# Reshaping a minibinder against a LytTR family protein

The binder covered a patch near the C-terminus of a LytTR family DNA-binding domain-containing protein from Marinilactibacillus. This surface combined strands, adjoining loops and helices, with hydrophobic side chains lying among charged ones. Nothing was tested at the bench: all structures and changes in binding came from a computational model.

Target sequence: MKLKLVEDKSLKEALVSIAYGVYDKHIQRVIDVVEESRLQLKGIVDDCEHPVKIGDIYYVETVENKTFLYTESKVLENKEKLYKLEKLLQETSFVRISKSVLLNMNYLESVRPMHNYRLEAHLKNGEKQVINRHYIQRVKTYLDL

Starting design, a 74-residue minibinder: QRRITIEEILELAREHRERRARDGSDGEDAGASREDMLLWFADLLADFLEASPENPNALRWFRMMWRYFAEMLQ

Predicted complex (target, then binder):
Amino acid sequence: MKLKLVEDKSLKEALVSIAYGVYDKHIQRVIDVVEESRLQLKGIVDDCEHPVKIGDIYYVETVENKTFLYTESKVLENKEKLYKLEKLLQETSFVRISKSVLLNMNYLESVRPMHNYRLEAHLKNGEKQVINRHYIQRVKTYLDL
Amino acid sequence: QRRITIEEILELAREHRERRARDGSDGEDAGASREDMLLWFADLLADFLEASPENPNALRWFRMMWRYFAEMLQ
Repeated sequence: MKLKLVEDKSLKEALVSIAYGVYDKHIQRVIDVVEESRLQLKGIVDDCEHPVKIGDIYYVETVENKTFLYTESKVLENKEKLYKLEKLLQETSFVRISKSVLLNMNYLESVRPMHNYRLEAHLKNGEKQVINRHYIQRVKTYLDL
Repeated sequence: QRRITIEEILELAREHRERRARDGSDGEDAGASREDMLLWFADLLADFLEASPENPNALRWFRMMWRYFAEMLQ
């Protein structure tokens, strides 16, 4: 597989073009990365709806039956249940780490043990999240263990 | 201050597996002690370590968690 990189400062977003003779799993992996970068969720603030790229979301949390998207600058409501978002975000960097949280693994900086068989995830923005014992297998699955 | 060796991790992981086999159960309440948590965590580290030769993510996770495991042994 050959790679050609072209800088074009007129582009508003990166363009990925794939020319192939045989469609194989390497082509599919590149497509998967591109599709993940394009996936957006609806975020609601003050009754205003905004598209939110999943790459900008640090984690998704359910609080009192409402689902929230946490970004660097905003917290936005999403109308879907957490389990539906987990399914939608399959094959992305999002992993369910507790009953109430989907974590974007791309924002994970470090992990350390904590009491009661849990892991403390330290995020790149300085926040912390808890990976509960029951959900550690989902993290292993994400990492292909 | 000092890091635990790979051999020490594998020994602790073997102890955890032996306790689970001897108890014959999930032992939901039996695992409350600090020692039980350390053995469980050693087994987790061993899982990542054993996968690491062919899995760069497993190696990265092992290194991140290993840094703090020695502190738990103190």

Below, residues numbered above 100 belong to the target, and all others to the binder. Each round was built on, and compared with, the baseline, meaning the best design up to that point.

## The face around target P113 and Y117

Round 1 tried G31E/M37I/F41L, and predicted binding was much weaker. In the binder's second helix, M37 had rested against H115 and Y117, whereas isoleucine only grazed Y117. Leucine at 41 kept P113 but lost L119, and loop residue E31 just brushed N116. The shorter helix side chains may have left this face poorly covered.

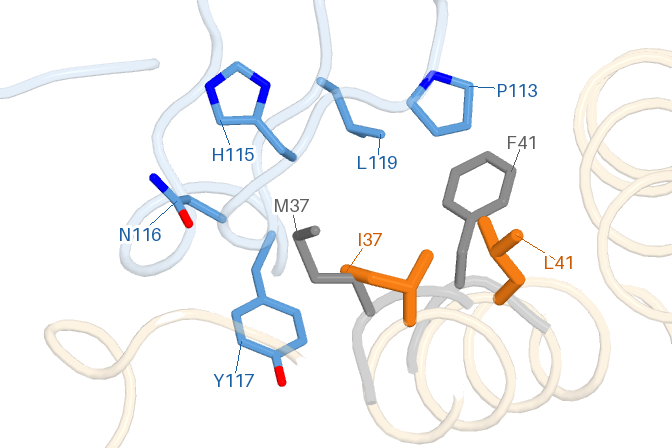
F41L and M37I near target P113, H115, Y117 and L119, with old side chains gray, new ones orange and target residues blue. Only one of the repeated predictions is pictured each time, with dashes for its possible hydrogen bonds; the text counts only contacts that most of the models share.

A32R/D36E/R60Y ranked worse in round 2. Positions 32 and 36 remained at the fringe of Y117. In the third helix, R60 had hydrogen-bonded to the backbone of L108, and tyrosine bonded to that of E109 instead. Arginine's flexible hydrogen-bond donor may suit exposed backbone better than a rigid ring.

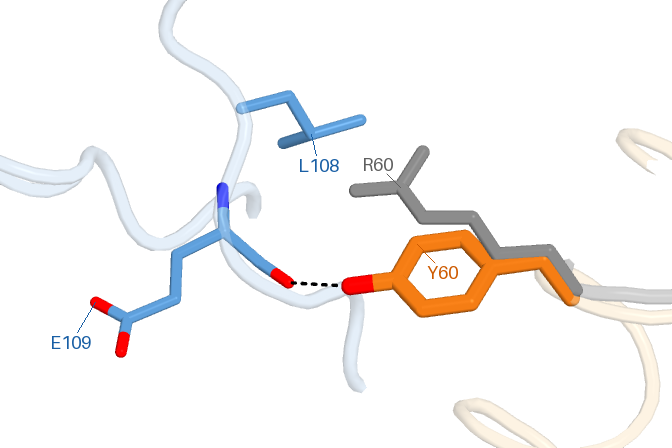
R60Y beside target L108 and E109.

In round 3, L44A/M64A/M72Q had a strongly negative predicted effect. The original side chains had met L119, S110 and P113, respectively, but the variant could not be placed reliably on the target. Removing so much hydrophobic surface at once was a plausible cause.

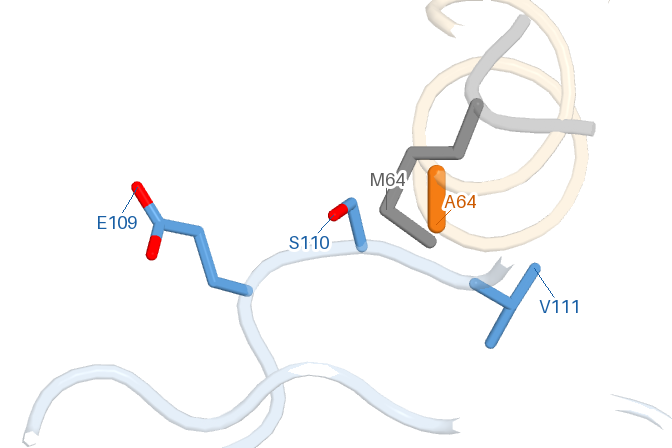
M64A beside target E109, S110 and V111.

Round 4, W40D/R60Y, ranked far worse. It too yielded no trustworthy binding mode. W40 had lain against Y117 and I136, a largely nonpolar site where a small, charged aspartate would be expected to fit badly, although R60Y may have contributed.

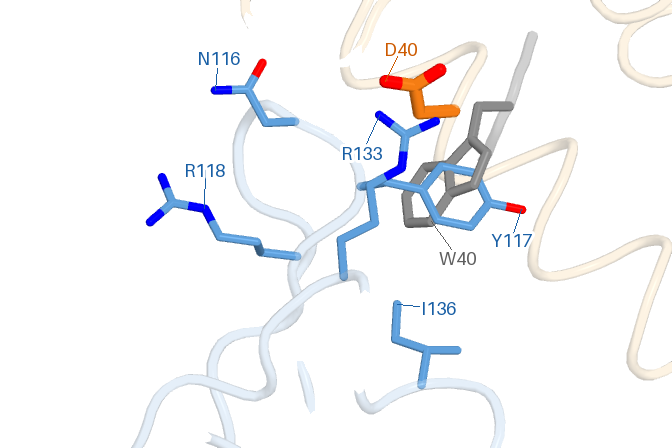
W40D near target Y117, R118 and I136.

## The target's C-terminal helix and tail

With D47W/F48G in round 5, predicted binding was stronger. In the second helix, D47 had formed a salt bridge with K140, while tryptophan spread across I136, K140 and L145. Lysine's long hydrocarbon stem can support a ring, so this site could serve as a hydrophobic surface. Glycine gave up the contacts of F48 with L143 and L145, perhaps making room for the tryptophan. Both substitutions entered the baseline, their separate contributions unknown.

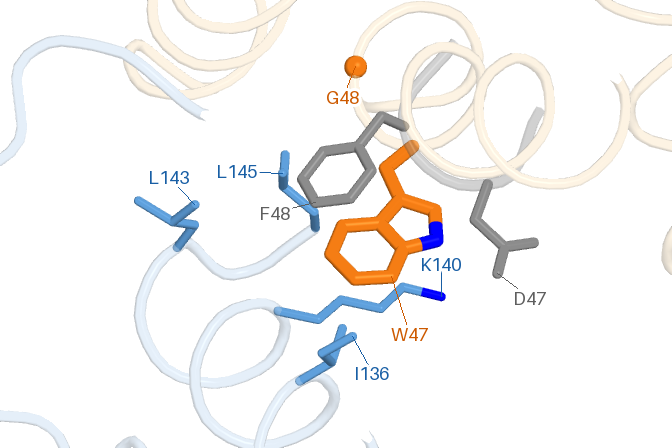
D47W and F48G with target I136, K140, L143 and L145.

The predicted effect of round 6, S25E/E28P/N57K, was negative. In the loop, position 25 lost a faint contact with R133, and P28 reached Y117. Early in the third helix, lysine exchanged the hydrogen bond from N57 to the L143 backbone for one to Y142 and added a salt bridge with D144. Meanwhile N55 lost its bond to the D144 backbone, so the new charge pair may have disturbed a better arrangement.

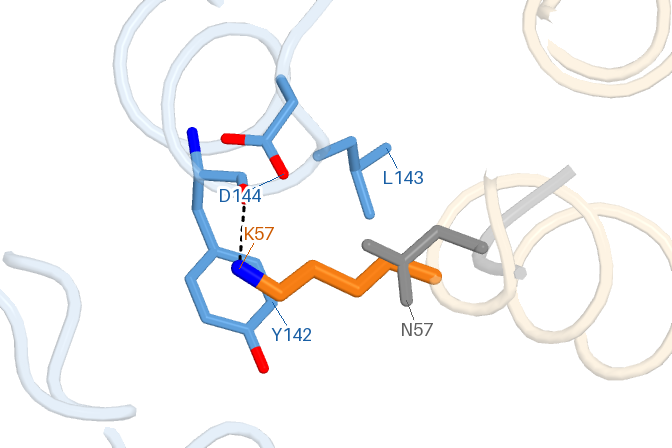
N57K beside target Y142, L143 and D144.

## The strand from target S110 to R112

D43S/Y68H ranked about the same in round 7, and the baseline stayed. Position 43 had no lasting contact with either side chain. Histidine at 68, in the third helix, dropped tyrosine's hydrogen bond to H122 but preserved the one to S110 and still lay along V111 and R112. The bond to H122 therefore seemed dispensable.

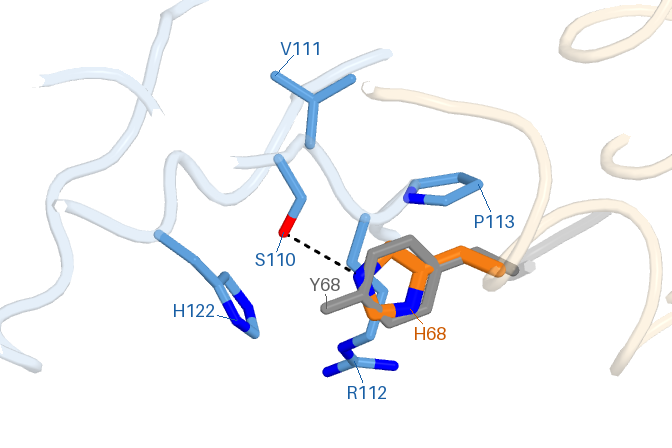
Y68H with target S110, V111, R112 and H122.

## Between target P113 and I136

Round 8 combined A32N/W40F/G48L and ranked far worse. N32 only skimmed H115 and N116. Phenylalanine at 40 retained Y117, L119 and I136 but lacked tryptophan's reach to P113 and R118. Leucine at 48 scarcely met L143, and neighbouring W47 lost I136, suggesting that refilling this position had displaced the ring.

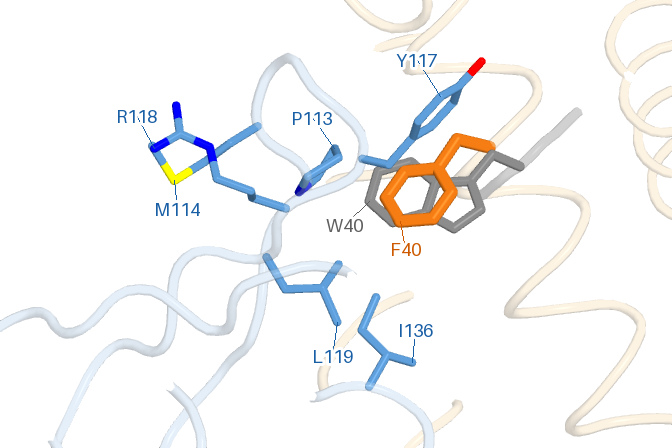
W40F among target P113, Y117, R118, L119 and I136.

S33T/F41T/M65L, in round 9, ranked better. Loop position 33 stayed clear of the target, and the smaller threonine at 41 still touched P113. Leucine at 65, in the third helix, kept methionine's contact with V111 and added P113, which L44 now also reached. A closer nonpolar fit around the proline may explain the gain, though no substitution was tested alone. All three were carried into the baseline.

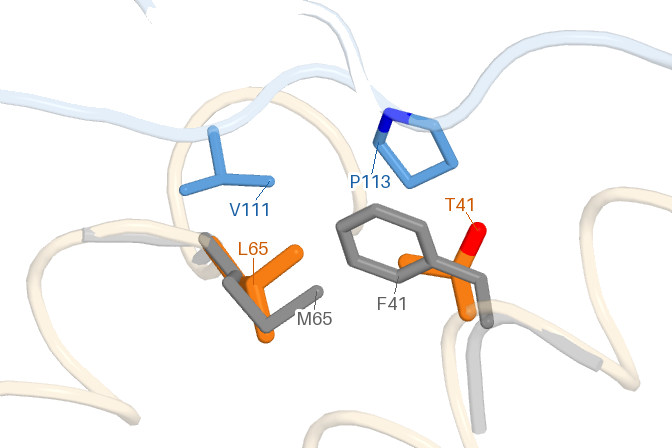
F41T and M65L beside target V111 and P113.

Predicted binding weakened in round 10 with R60F/Y68M. R60 had been bonding to the M105 backbone, which a phenylalanine side chain cannot do, and the ring hardly engaged L108 or E109. Methionine at 68 lost the hydrogen bond to S110 and lay over R112 and P113. W40 also lost P113, R118 and L119, so the cost may have spread beyond the substituted sites.

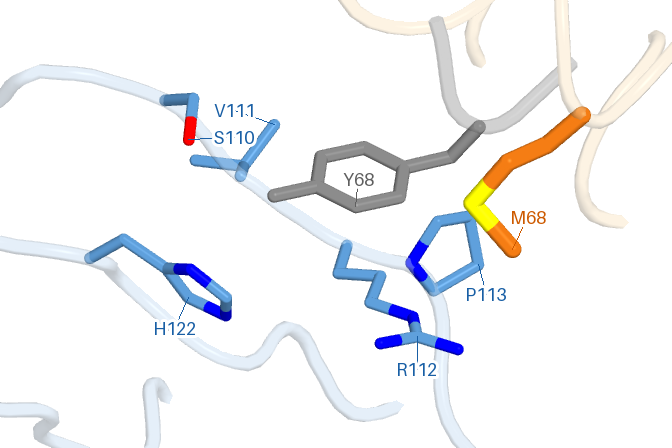
Y68M near target S110, R112 and P113.

Round 11 introduced R3L/G27D/W40F, with a negative predicted effect. Position 3 remained off the interface, and position 27 stayed at the edge of R133. The only clear change in contacts was that F40 lost R118. Together with round 8, this suggested that the site favored tryptophan's broader ring.

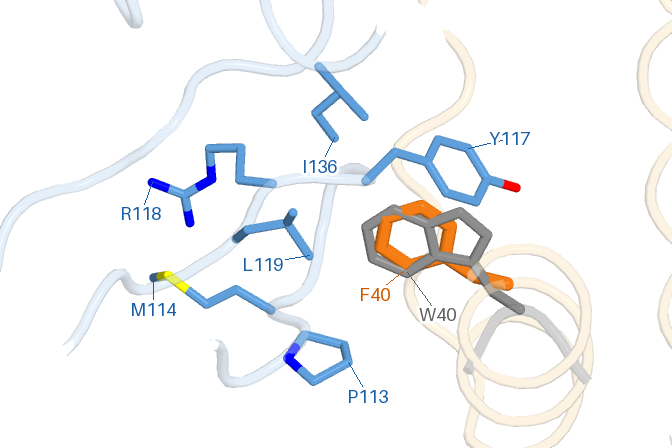
W40F with target P113, Y117, R118, L119 and I136.

## The binder's loop and third helix

For E28A/D29S/Y68E in round 12, predicted binding was essentially unchanged, and the baseline was kept. The loop merely traded faint contacts around N116 and R133. Glutamate at 68 gave up the S110 hydrogen bond and settled against R112 and P113. Methionine had done likewise in round 10, making R60F the likelier culprit there.

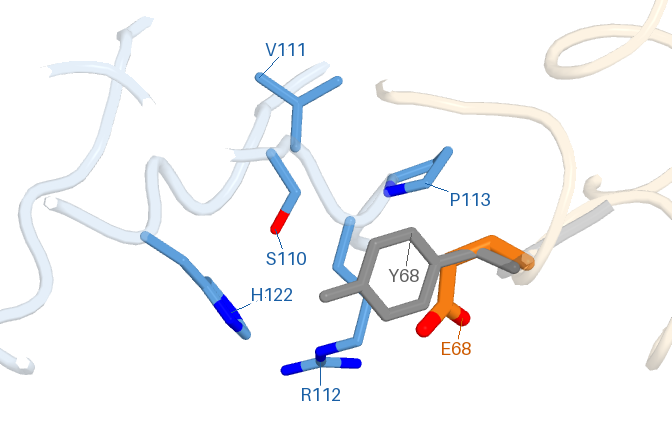
Y68E near target S110, R112 and P113.

Round 13 brought R20M/A58P/L65W, which ranked far worse. No dependable complex emerged, so new contacts could not be assessed. R20, in the first helix, had touched Y117, and A58 had just reached L145. Proline could have distorted the third helix, and tryptophan could have overfilled leucine's place against V111 and P113.

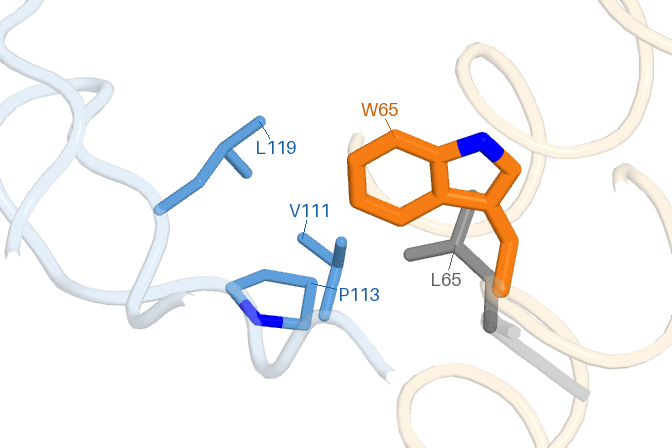
L65W near target V111, P113 and L119, with the variant superimposed on the earlier design's pose.

A32N/N57K gave weaker predicted binding in round 14. Previously free of the target, position 32 now hydrogen-bonded with H115 and N116. K57 again bonded to the Y142 backbone in place of L143 and paired with D144. As in round 6, W61 lost L145 and R60 approached the like-charged K124, changes that may have outweighed the added polar contacts.

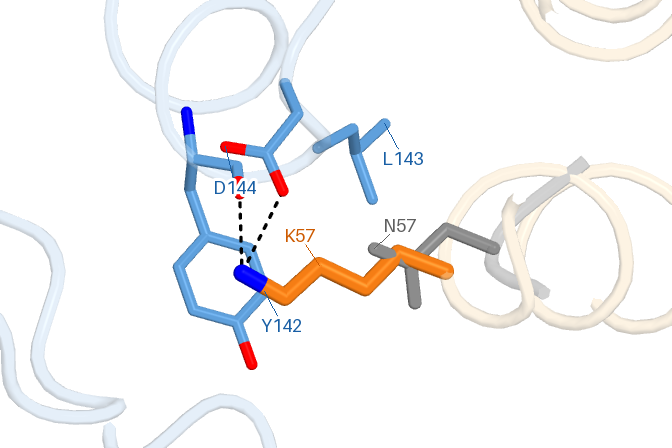
N57K with target Y142, L143 and D144.

The predicted effect of M64N/Y68W in round 15 was neutral, and neither was kept. M64 had stretched along L108, E109 and S110, its backbone bonding to that of V111. Asparagine covered S110 and V111 and also hydrogen-bonded to the V111 backbone. Tryptophan at 68 lost the bond to S110 but found that same backbone and met R112 and P113. This strand appeared to accept alternative partners.

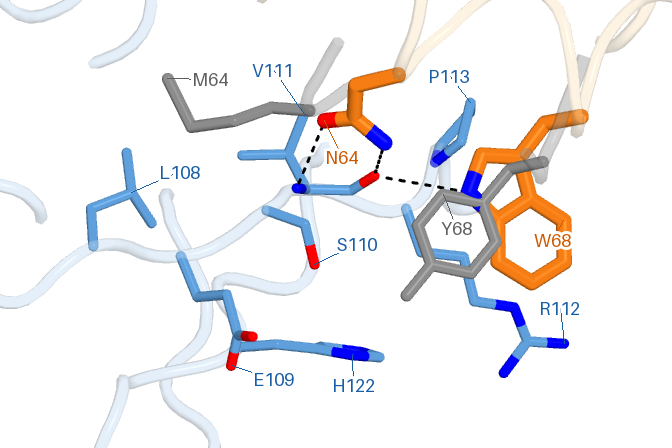
M64N and Y68W along target L108 to P113.

Round 16, R20Q/D29S/Y68E, ranked level with the baseline, which stood. Glutamine at 20 hydrogen-bonded to Y117 and removed a positive charge from beside R133, with no evident net benefit. S29 lost a marginal contact with N116, and E68 again lay against R112 and P113.

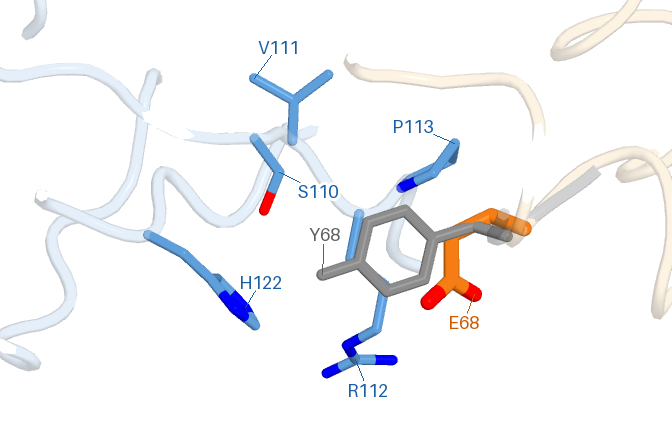
Y68E beside target S110, R112 and P113.

## The target's tail, loop and strand edge

In round 17, W47E/N57I/M64L made predicted binding much weaker. Glutamate restored a salt bridge to K140 but surrendered tryptophan's coverage of I136 and L145. Isoleucine at 57, whose side chain cannot hydrogen-bond, left L143, and N55 lost its bonds to the L143 and D144 backbone. L64 reproduced methionine's contacts, so the damage probably lay at the target's C-terminal end.

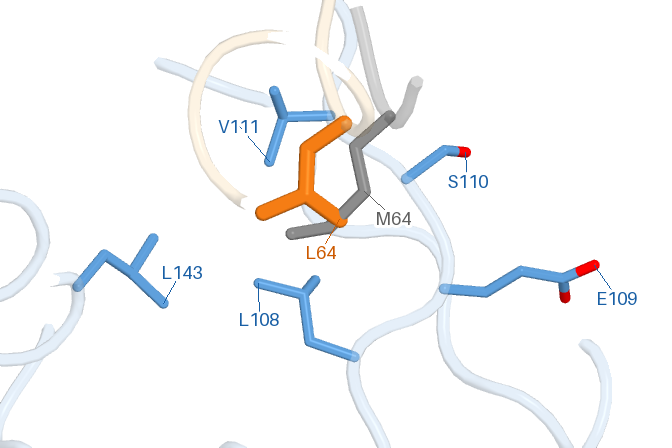
M64L beside target L108, E109, S110 and V111.

E28P/A32N left the ranking about even in round 18 and was not adopted. Both loop positions had lacked stable contacts; now P28 brushed N116 and N32 bonded to its backbone. Their tolerance here pointed toward N57K as the shared liability in rounds 6 and 14.

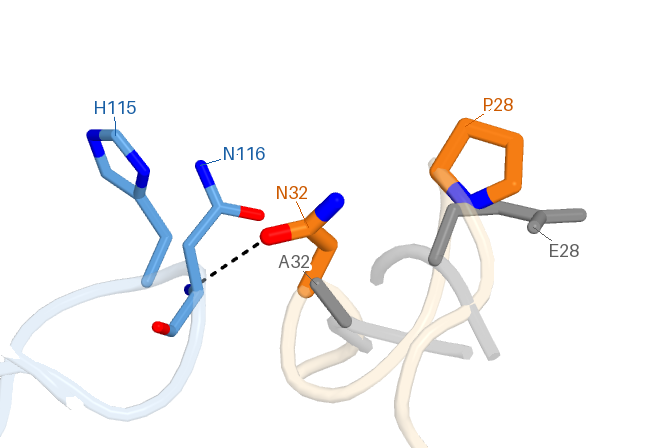
A32N and E28P near target H115 and N116.

Round 19 tested M64H/L65Y, and the predicted effect was strongly negative. Histidine made only glancing contact with S110 and V111 and lost the backbone pairing with V111. Tyrosine at 65 touched and hydrogen-bonded to V111 but lost P113, as did T41. Adjacent rings may have been too bulky to seat the helix against the strand.

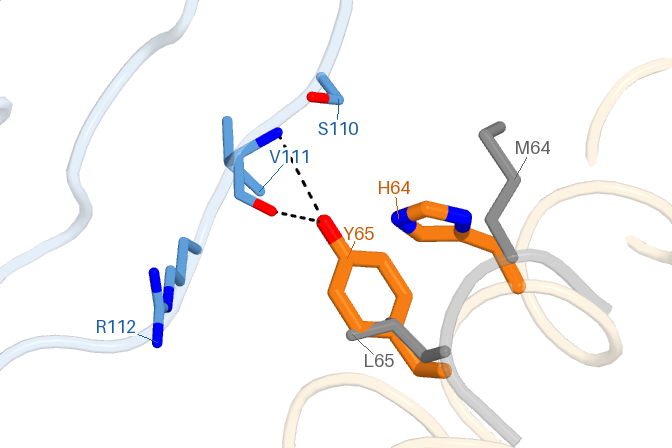
M64H and L65Y near target S110, V111 and R112, with the old binder superimposed on the new pose.

## What this target wants from a binder

The best design was the baseline from round 9, carrying S33T/F41T/D47W/F48G/M65L. It ranked far better than the start, and its interface was predicted with confidence.

Final design: QRRITIEEILELAREHRERRARDGSDGEDAGATREDMLLWTADLLAWGLEASPENPNALRWFRMLWRYFAEMLQ

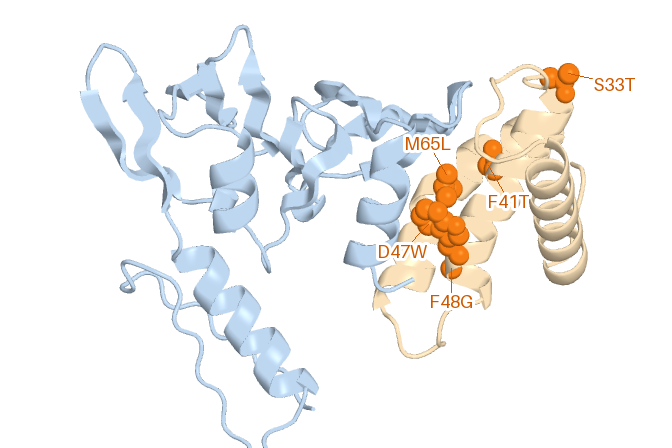
The whole final complex, with the target pale blue, the binder pale orange and side chains that differ from the start as orange spheres.

The predictions favored a hydrophobic center with two broad rings: W40 between target P113, Y117 and I136, and W47 across I136, K140 and L145, paired with glycine at 48. Binder M37, T41, L44 and L65 surrounded P113, while W61 covered V111, V139, L143 and L145. At the rim, the favored side chains could hydrogen-bond to target backbone: N55 and N57 at the tail, and R60 near M105. Position 68 tolerated varied chemistry, and extra loop contacts brought no clear gain.

The changes to avoid, with the caution that all were tested in combinations, were shrinking W40, returning an acid to 47, refilling 48, placing lysine or isoleucine at 57, and putting aromatic rings at 60 or 65. Overall, the predictions favored close nonpolar fit and preserved bonds to the target's backbone over added salt bridges.